The most distinctive residue of this site is an aspartate in a short helical stretch of the target, carbonic anhydrase. Its negative charge sits beside a small nonpolar patch, so a binder has to satisfy both. Structures and outcomes alike are computed: each verdict rests on how a structure prediction model rates the interface, not on a laboratory test.

Target, carbonic anhydrase: MAYPTIAELVERSKETAKTHKPVMSGNERRARGIKMSATLVLACVDPRSTPEHIFDLKPTEVIVHRSAAGNVSSAIEDILALDVLVGLDEIMVIHHTDCGCLRYSNESMRKEIISRIGPEHADVINAMDFGAITDVEESTKSDIAWLKQSPLLRKELSDRAQGYVYDVVTAELRRVA

Starting binder, a 73-residue minibinder: NPFSAFKSIDDQIMAFLLLRSIARGTLTKESAELYLRYFRRRLREGIRSGSSSEEQEAFRETIELIERAKRKL

Predicted starting complex, target first:
Amino acid sequence: MAYPTIAELVERSKETAKTHKPVMSGNERRARGIKMSATLVLACVDPRSTPEHIFDLKPTEVIVHRSAAGNVSSAIEDILALDVLVGLDEIMVIHHTDCGCLRYSNESMRKEIISRIGPEHADVINAMDFGAITDVEESTKSDIAWLKQSPLLRKELSDRAQGYVYDVVTAELRRVA
Amino acid sequence: NPFSAFKSIDDQIMAFLLLRSIARGTLTKESAELYLRYFRRRLREGIRSGSSSEEQEAFRETIELIERAKRKL
Repeated sequence: MAYPTIAELVERSKETAKTHKPVMSGNERRARGIKMSATLVLACVDPRSTPEHIFDLKPTEVIVHRSAAGNVSSAIEDILALDVLVGLDEIMVIHHTDCGCLRYSNESMRKEIISRIGPEHADVINAMDFGAITDVEESTKSDIAWLKQSPLLRKELSDRAQGYVYDVVTAELRRVA
Repeated sequence: NPFSAFKSIDDQIMAFLLLRSIARGTLTKESAELYLRYFRRRLREGIRSGSSSEEQEAFRETIELIERAKRKL
């Protein structure tokens, strides 16, 4: 089985460019008085958990952020900036079943990286967080609790945050927070 | 920028990771102790090897930053 190379992706872009319709920027839409509602969807980088596919999204319907396990702490700078730029209405956090972040701990990942690069940077690697989780539902609840307790987010935004677990086999989306 | 005084790339990265964890609210009591042990060791090593007064002060300022952040945990 062969996956596309970068060169093949570039060639694909030439075909899709032929029918591309530009999307107006959020700033330009606001300047023209176009009222926009902005939902931010956070999901894992895993391609089985792709919000555009799950929700059959058209361009501009939501903003999508991807991170290890769909965790929110690694996205806080982006969340704050997006709220300034577009004025977020809601945050949806999606963690998915069979997540790759269940297969390691931060400790086991640190040991593996150090074994590959050698010990001279071990202190740096040991200070890193690699997004390990132990339970999909519990990590989702923890992320929502973290958002609601954050002193950095607007209360209207954090109060409306919701967390879901997506089953990659059945496509069931179940609210857990 | 007190962290620009560090000559070691690892010291600069450790300071960056520390500041990022504070900004993200992901610093824990356990990780704060990891940073304290690291920078206290680096300060002792710098004093022994005669590192510049600017670098030694950067280590001290970083230790104080961690101690303040840890008290809020």

The aspartate is Asp123, and the nonpolar patch beside it includes Val124 and Ala127. In the starting model, Arg41 on binder helix 2 formed a salt bridge with Asp123, and Tyr38 packed against it. Binder Ile13, Met14, Leu17, Leu34 and Tyr35 covered the nonpolar patch. At one end, binder Asp10 hydrogen-bonded to target His121; at the other, binder Arg24 reached target Ser73, Ser74, Ile76 and Glu77. Each step below was compared with the baseline, the best design so far.

### Step 1: Ile13Met, Arg24Met, Tyr38Gln

Two swaps on binder helix 1 and one on helix 2 were predicted to be severely damaging together, and the baseline stayed as it was. Ile13 had packed on target Val124, Tyr38 on Asp123, and Arg24 had paired with Glu77. With the swaps, the model no longer placed the binder with confidence. Methionine carries no charge to pair with Glu77, which may have contributed, but the three effects cannot be separated.

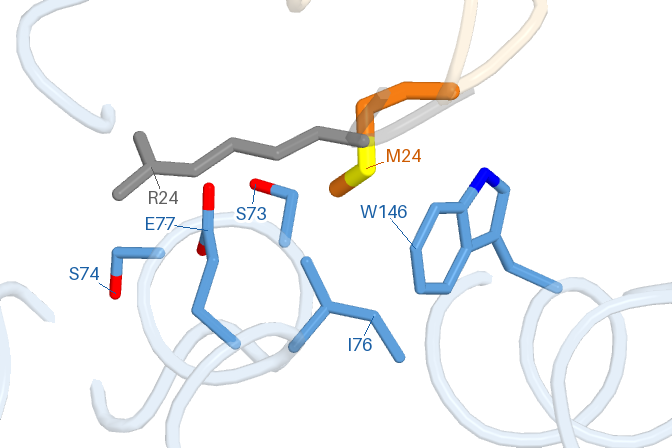
Binder Arg24Met, old side chain in gray and new one in orange, near target Ser73, Ser74, Ile76, Glu77 and Trp146 in blue. Only one of the repeated predictions is pictured each time, with dashes for its possible hydrogen bonds; the text counts only contacts that most of the models share.

### Step 2: Pro2Ile, Ser4Arg, Ile13Met

This set, two swaps in the N-terminal loop and one on helix 1, was predicted to be tolerated: it matched the baseline closely and was not carried forward. Positions 2 and 4 had no lasting target contact before or after. Met13 still packed on target Val124, as Ile13 had, probably because both side chains are nonpolar and of similar size.

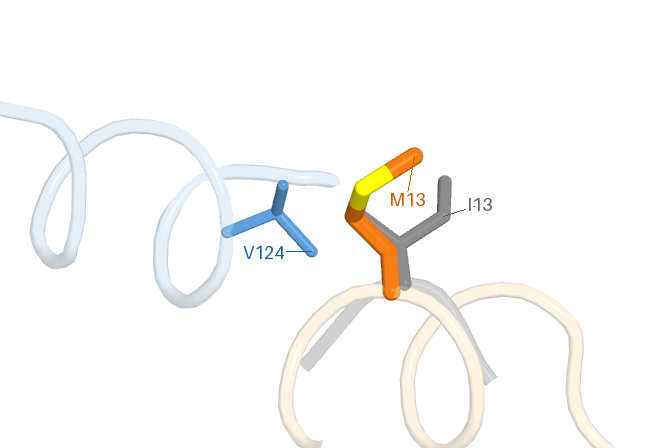
Binder Ile13Met beside target Val124.

### Step 3: Ile13Phe, Arg24His, Thr26Leu

Swapping two helix 1 residues and one in the following loop underperformed badly in silico, so the baseline was kept. Arg24 had held target Glu77 and the Ser73–Ser74 stretch, Ile13 had packed on Val124, and Thr26 had only grazed Ser73. The variant had no reliable predicted placement. Histidine is shorter than arginine and often uncharged, so it may have been a poorer partner for Glu77; the larger Phe13 could also have contributed.

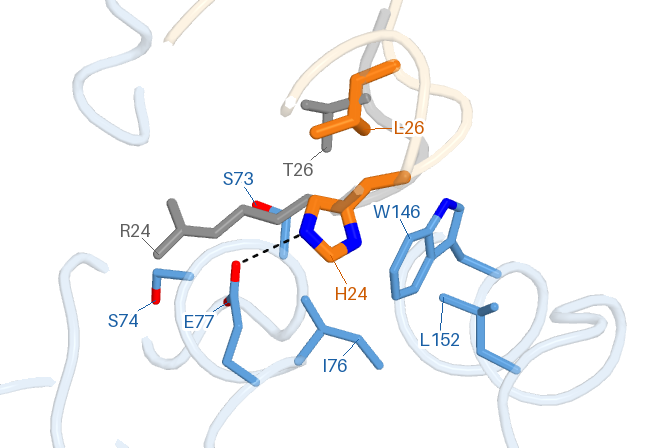
Binder Arg24His and Thr26Leu near target Ser73, Ser74, Ile76, Glu77, Trp146 and Leu152.

### Step 4: Ser21Tyr, Leu34His

One swap on helix 1 and one on helix 2 together outperformed the baseline in silico, and the pair became the new baseline. Ser21 had touched nothing steadily; Tyr21 packed on target Met128 and Asp129 and hydrogen-bonded to the backbone of Asp129. Leu34 had packed on Ala127, whereas His34 packed on Asn126 and Ala127 and hydrogen-bonded to the backbone of Asp123. Binder Tyr35 also gained a hydrogen bond to the backbone of Ala127, while Met14 and Arg24 each lost some packing. Both new side chains combine an aromatic ring with a polar group, which plausibly suits this mixed surface.

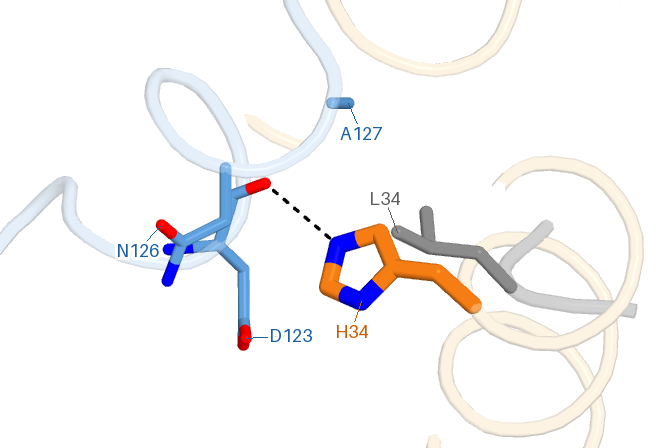
Binder Leu34His beside target Asp123, Asn126 and Ala127.

### Step 5: Ile13Val, Met14Ala, Tyr21Asp

These three helix 1 swaps were predicted to be severely damaging, and the baseline did not change. Ile13 and Met14 had packed on target Val124, with Met14 also on Ala127, and Tyr21 had engaged Met128 and Asp129. None of these contacts could be confirmed in the variant, which lacked a dependable pose. Asp21 would bring a negative charge towards Asp129, a likely source of repulsion, though the two trimmed nonpolar side chains may share the blame.

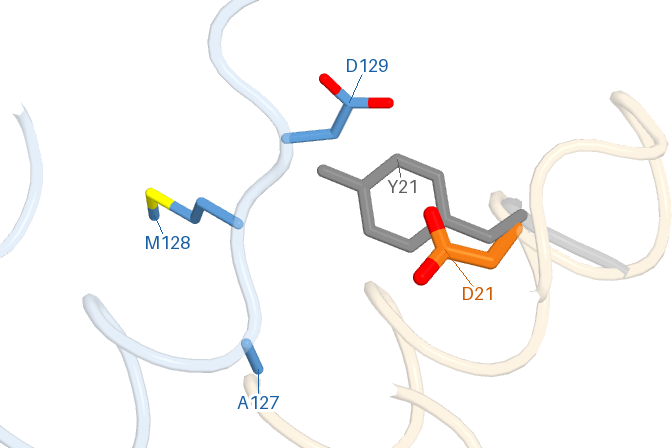
Binder Tyr21Asp, laid onto the earlier design's pose, near target Ala127, Met128 and Asp129.

### Step 6: Arg24Thr, Ser31Lys, Tyr35Phe

Together, one swap on helix 1 and two on helix 2 were predicted to be advantageous, and all three entered the baseline. Thr24 gave up the arginine side chain's contacts with target Ser73 and Ser74 but kept the backbone hydrogen bond to Trp146. Lys31, where serine had made no steady contact, formed a salt bridge with Asp129. Phe35 still packed on Ala127, without tyrosine's hydrogen bond. Nearby, binder Arg20 gained a hydrogen bond to the backbone of Ser73, and Tyr21 switched its hydrogen bond from the backbone of Asp129 to that of Ala127. The new pairing of opposite charges at Lys31 may have helped, but no single swap can be credited.

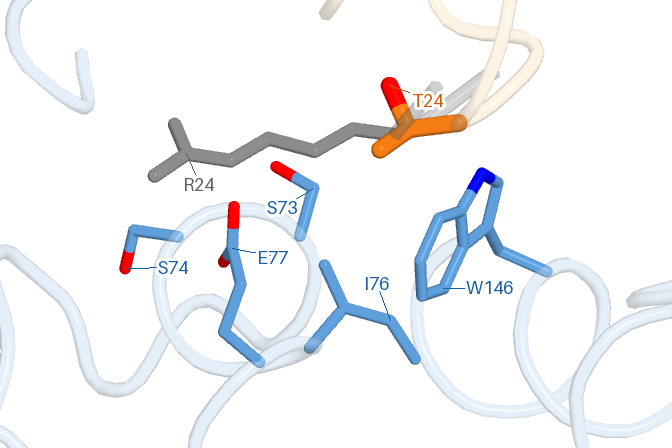
Binder Arg24Thr near target Ser73, Ser74, Ile76, Glu77 and Trp146.

### Step 7: Tyr21His, Ala23Asn, Lys31Glu

With two swaps on helix 1 and one on helix 2, the design underperformed by a wide margin in silico and was dropped. His21 kept the hydrogen bond to the backbone of target Ala127, and Asn23, like Ala23, only brushed Leu152. The clearest loss was at position 31: lysine's salt bridge with Asp129 disappeared, and Glu31 merely grazed Arg110. Placing a negative charge where a positive one had paired with Asp129 probably hurt.

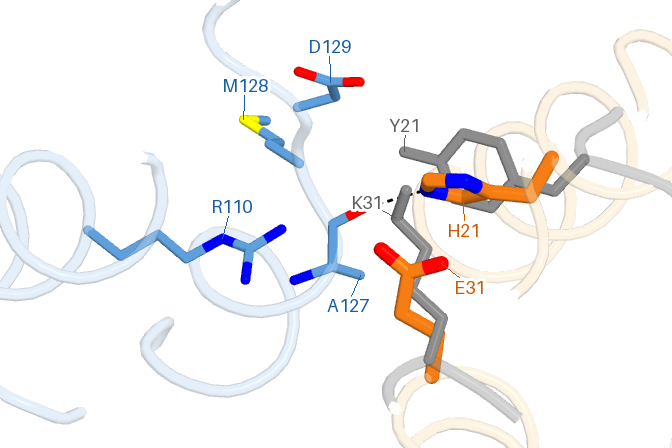
Binder Tyr21His and Lys31Glu near target Arg110, Ala127, Met128 and Asp129.

### Step 8: Asp10Arg, Ala23Arg, Phe35Ser

Two arginines on helix 1 and a serine on helix 2 were predicted to be severely damaging, leaving the baseline in place. Asp10 had hydrogen-bonded to target His121 and packed on it and Val124; Phe35 had packed on Ala127; Ala23 had made only marginal contact with Leu152. The model could not settle the variant at the site. Serine is too small and polar to replace phenylalanine's nonpolar packing, one possible cause among three.

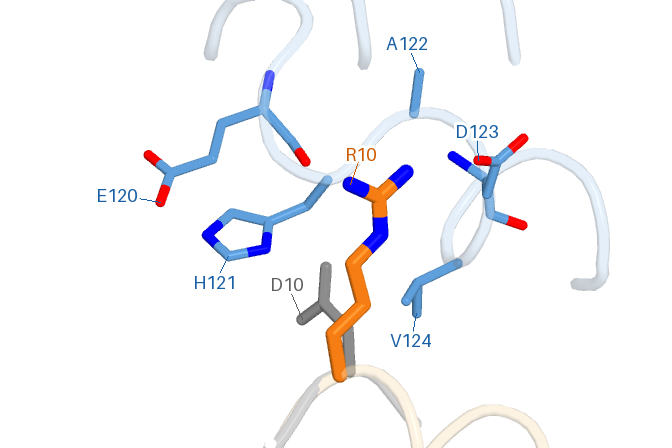
Binder Asp10Arg, laid onto the earlier design's pose, near target Glu120, His121, Ala122, Asp123 and Val124.

### Step 9: Gly25Val, Lys31Ala

A loop swap and a helix 2 swap left the design far behind the baseline in silico, so neither was kept. Gly25 had sat at the edge of target Trp146, and Lys31 had formed the salt bridge with Asp129. Confidence in the binder's placement was lost. Alanine cannot pair with a charge, which may explain part of the drop, but the bulkier Val25 may also have mattered.

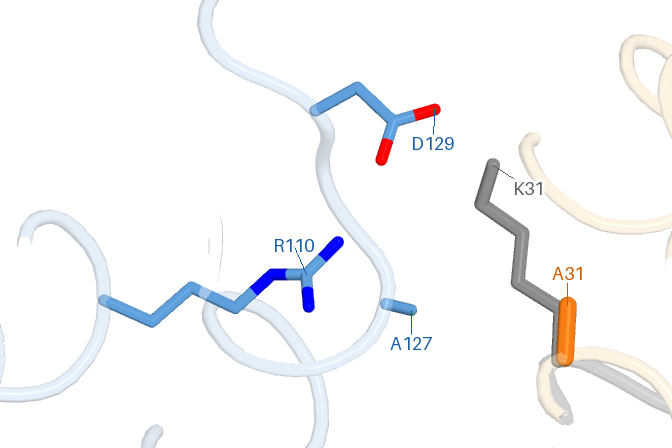
Binder Lys31Ala, laid onto the earlier design's pose, near target Arg110, Ala127 and Asp129.

### Step 10: His34Glu, Tyr38Ala

Both swaps lay on helix 2, and the pair was predicted to be severely damaging; the baseline held. His34 had hydrogen-bonded to the backbone of target Asp123 and packed on Asp123, Asn126 and Ala127. Glu34 only skimmed Arg110 and Asn126. Ala38 still packed on Asp123, though with a much smaller side chain. A negative charge at position 34 was probably unwelcome so near Asp123, but the loss of tyrosine's bulk could have added to the damage.

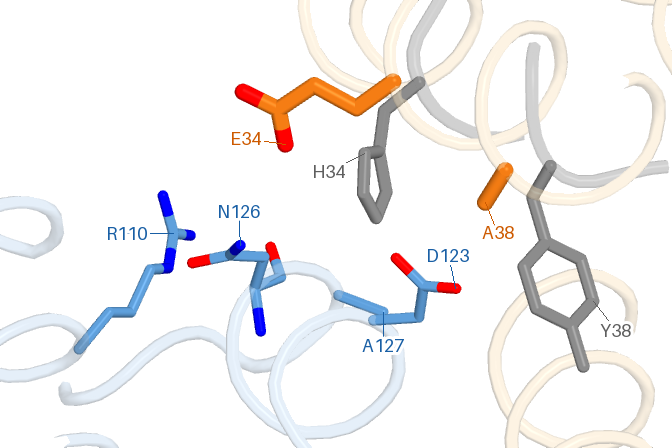
Binder His34Glu and Tyr38Ala near target Arg110, Asp123, Asn126 and Ala127.

### Step 11: Leu17Tyr, Thr24Tyr

Two tyrosines on helix 1 underperformed in silico, clearly but less drastically than the worst steps, and were not adopted. Tyr17 packed on target Met128, where Leu17 had packed on Ala127. Tyr24 kept the backbone hydrogen bond to Trp146 and added packing on Ile76 and Trp146 plus a hydrogen bond to Glu77. The listed contacts do not explain the decline: position 24 gained contacts, yet the design fared worse.

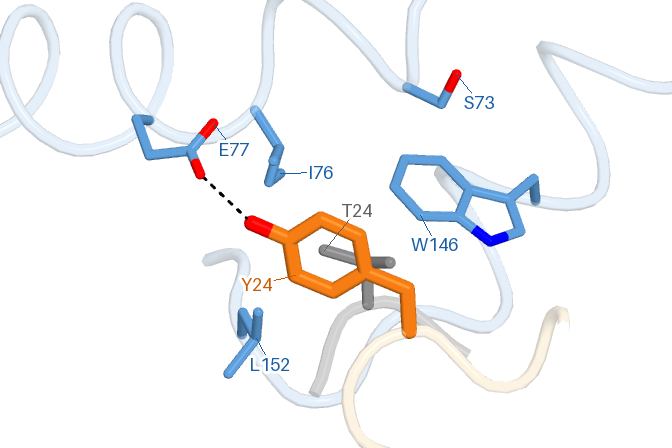
Binder Thr24Tyr near target Ser73, Ile76, Glu77, Trp146 and Leu152.

### Step 12: Leu19Gln, Ile66Ala, Ala69Gly

One swap on helix 1 and two on helix 3 were jointly predicted to be advantageous, and they were carried into the baseline. None of the three positions had a steady target contact before or after. The interface therefore offers no explanation for the gain, and the swaps were not separated.

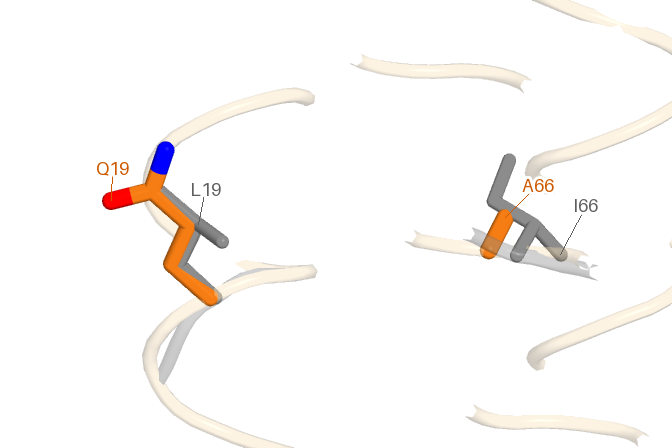
Binder Leu19Gln and Ile66Ala, with no target residue close enough to be drawn.

### Step 13: Asp10Pro, Ala23Arg, Arg41Lys

This combination, two swaps on helix 1 and one on helix 2, was predicted to be severely damaging and was set aside. Pro10 lost the hydrogen bond to target His121 and barely reached Val124, while Ile13 lost its packing on Val124. Lys41 no longer held Asp123. Arg23 did form a new salt bridge with Glu77, but that did not rescue the design. Proline's side chain cannot hydrogen-bond as aspartate's can, a probable part of the loss.

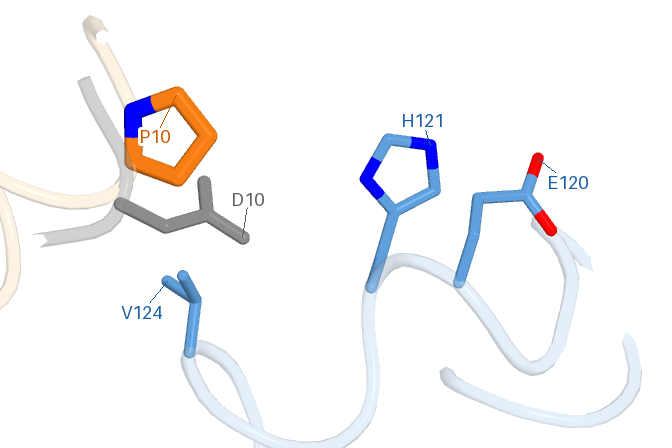
Binder Asp10Pro near target Glu120, His121 and Val124.

### Step 14: Asp10Gly, Gly25Ser, Arg41Glu

Swaps on helix 1, in the loop and on helix 2 again fell far short of the baseline in silico, which remained unchanged. Gly10 kept only a faint contact with target Val124 and none with His121. Ser25 stayed at the edge of Trp146, much as glycine had. Glu41 lost the salt bridge with Asp123, and two like charges there would be expected to repel. That and the missing Asp10 side chain are both plausible causes.

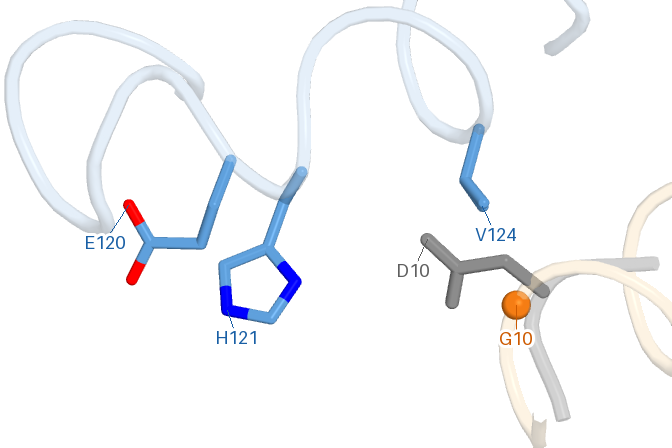
Binder Asp10Gly near target Glu120, His121 and Val124.

### Step 15: Arg20Leu, Thr26Lys

One swap on helix 1 and one in the loop were predicted to be severely damaging, so the baseline stood. Arg20 had formed a salt bridge with target Glu77 and a hydrogen bond to the backbone of Ser73; Leu20 only grazed Glu77. Lys26 exchanged threonine's packing on Trp146 for packing on Ser73 and a hydrogen bond to its backbone. The uncharged leucine could not replace arginine's pairing with Glu77, which probably outweighed what Lys26 gained.

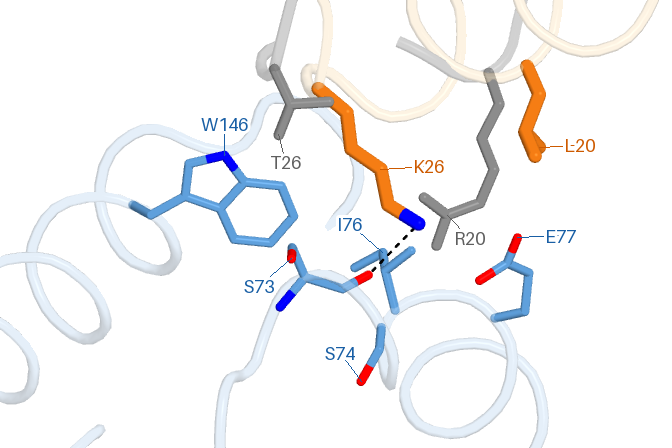
Binder Thr26Lys and Arg20Leu near target Ser73, Ser74, Ile76, Glu77 and Trp146.

### Step 16: Arg20Gln, Ala23Ile, Arg48Lys

Two helix 1 swaps and one on helix 2 underperformed heavily in silico, and the baseline was retained. Gln20 kept a hydrogen bond to target Glu77 but lost the salt bridge and the bond to the backbone of Ser73. Ile23 still only brushed Leu152, and position 48 had no steady contact either way. Glutamine is polar but neutral, so the missing charge at position 20 is a reasonable, unproven explanation.

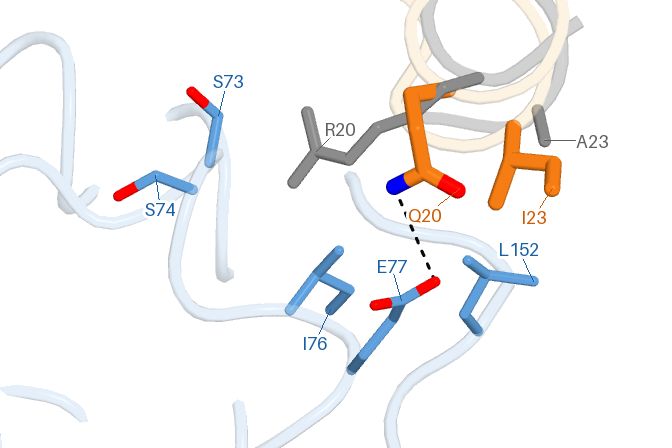
Binder Arg20Gln and Ala23Ile near target Ser73, Ser74, Ile76, Glu77 and Leu152.

### The best design and what this target wants

The best design was the baseline set at step 12, predicted to be far better than the start.

Best binder: NPFSAFKSIDDQIMAFLLQRYIATGTLTKEKAEHFLRYFRRRLREGIRSGSSSEEQEAFRETIELAERGKRKL

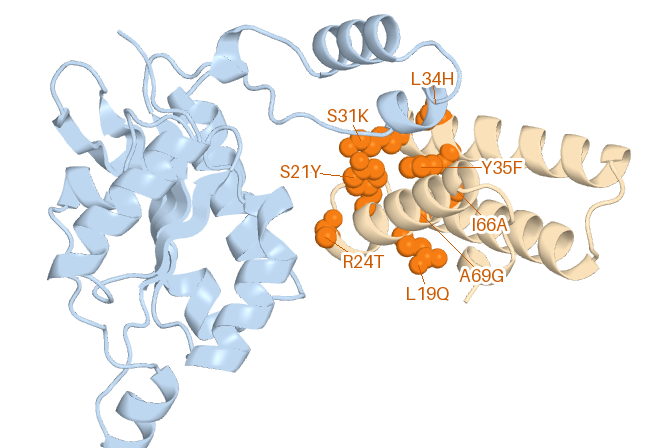
The whole final complex, target in pale blue and binder in pale orange, with side chains that differ from the start as orange spheres.

The predictions favor a binder that matches charge at the edges and stays nonpolar over the center. Around target Asp123, they favor Arg41 for its salt bridge, His34 for its hydrogen bond to the backbone, and Tyr38 for packing. Lys41 and Glu41 both lost the salt bridge, but only in sets that also removed Asp10. Near Asp129, Lys31 is favored over glutamate or alanine, and at Glu77 Arg20 is favored over leucine or glutamine, though every one of those tests included other swaps.

Over Val124 and Ala127, the predictions favor nonpolar side chains at binder positions 13, 14, 17 and 35. Isoleucine and methionine appear interchangeable at 13. Asp10 is worth keeping for His121: arginine, proline and glycine all accompanied large losses. Tyr21 suits the Ala127–Asp129 edge, where aspartate is best avoided. Thr24 belonged to a winning set even though it touches little, and the better-connected Tyr24 did not, so added contacts alone are a poor guide.

One rough spot remains: binder Glu30 lies close to target Glu107, a pairing of like charges that no step tested.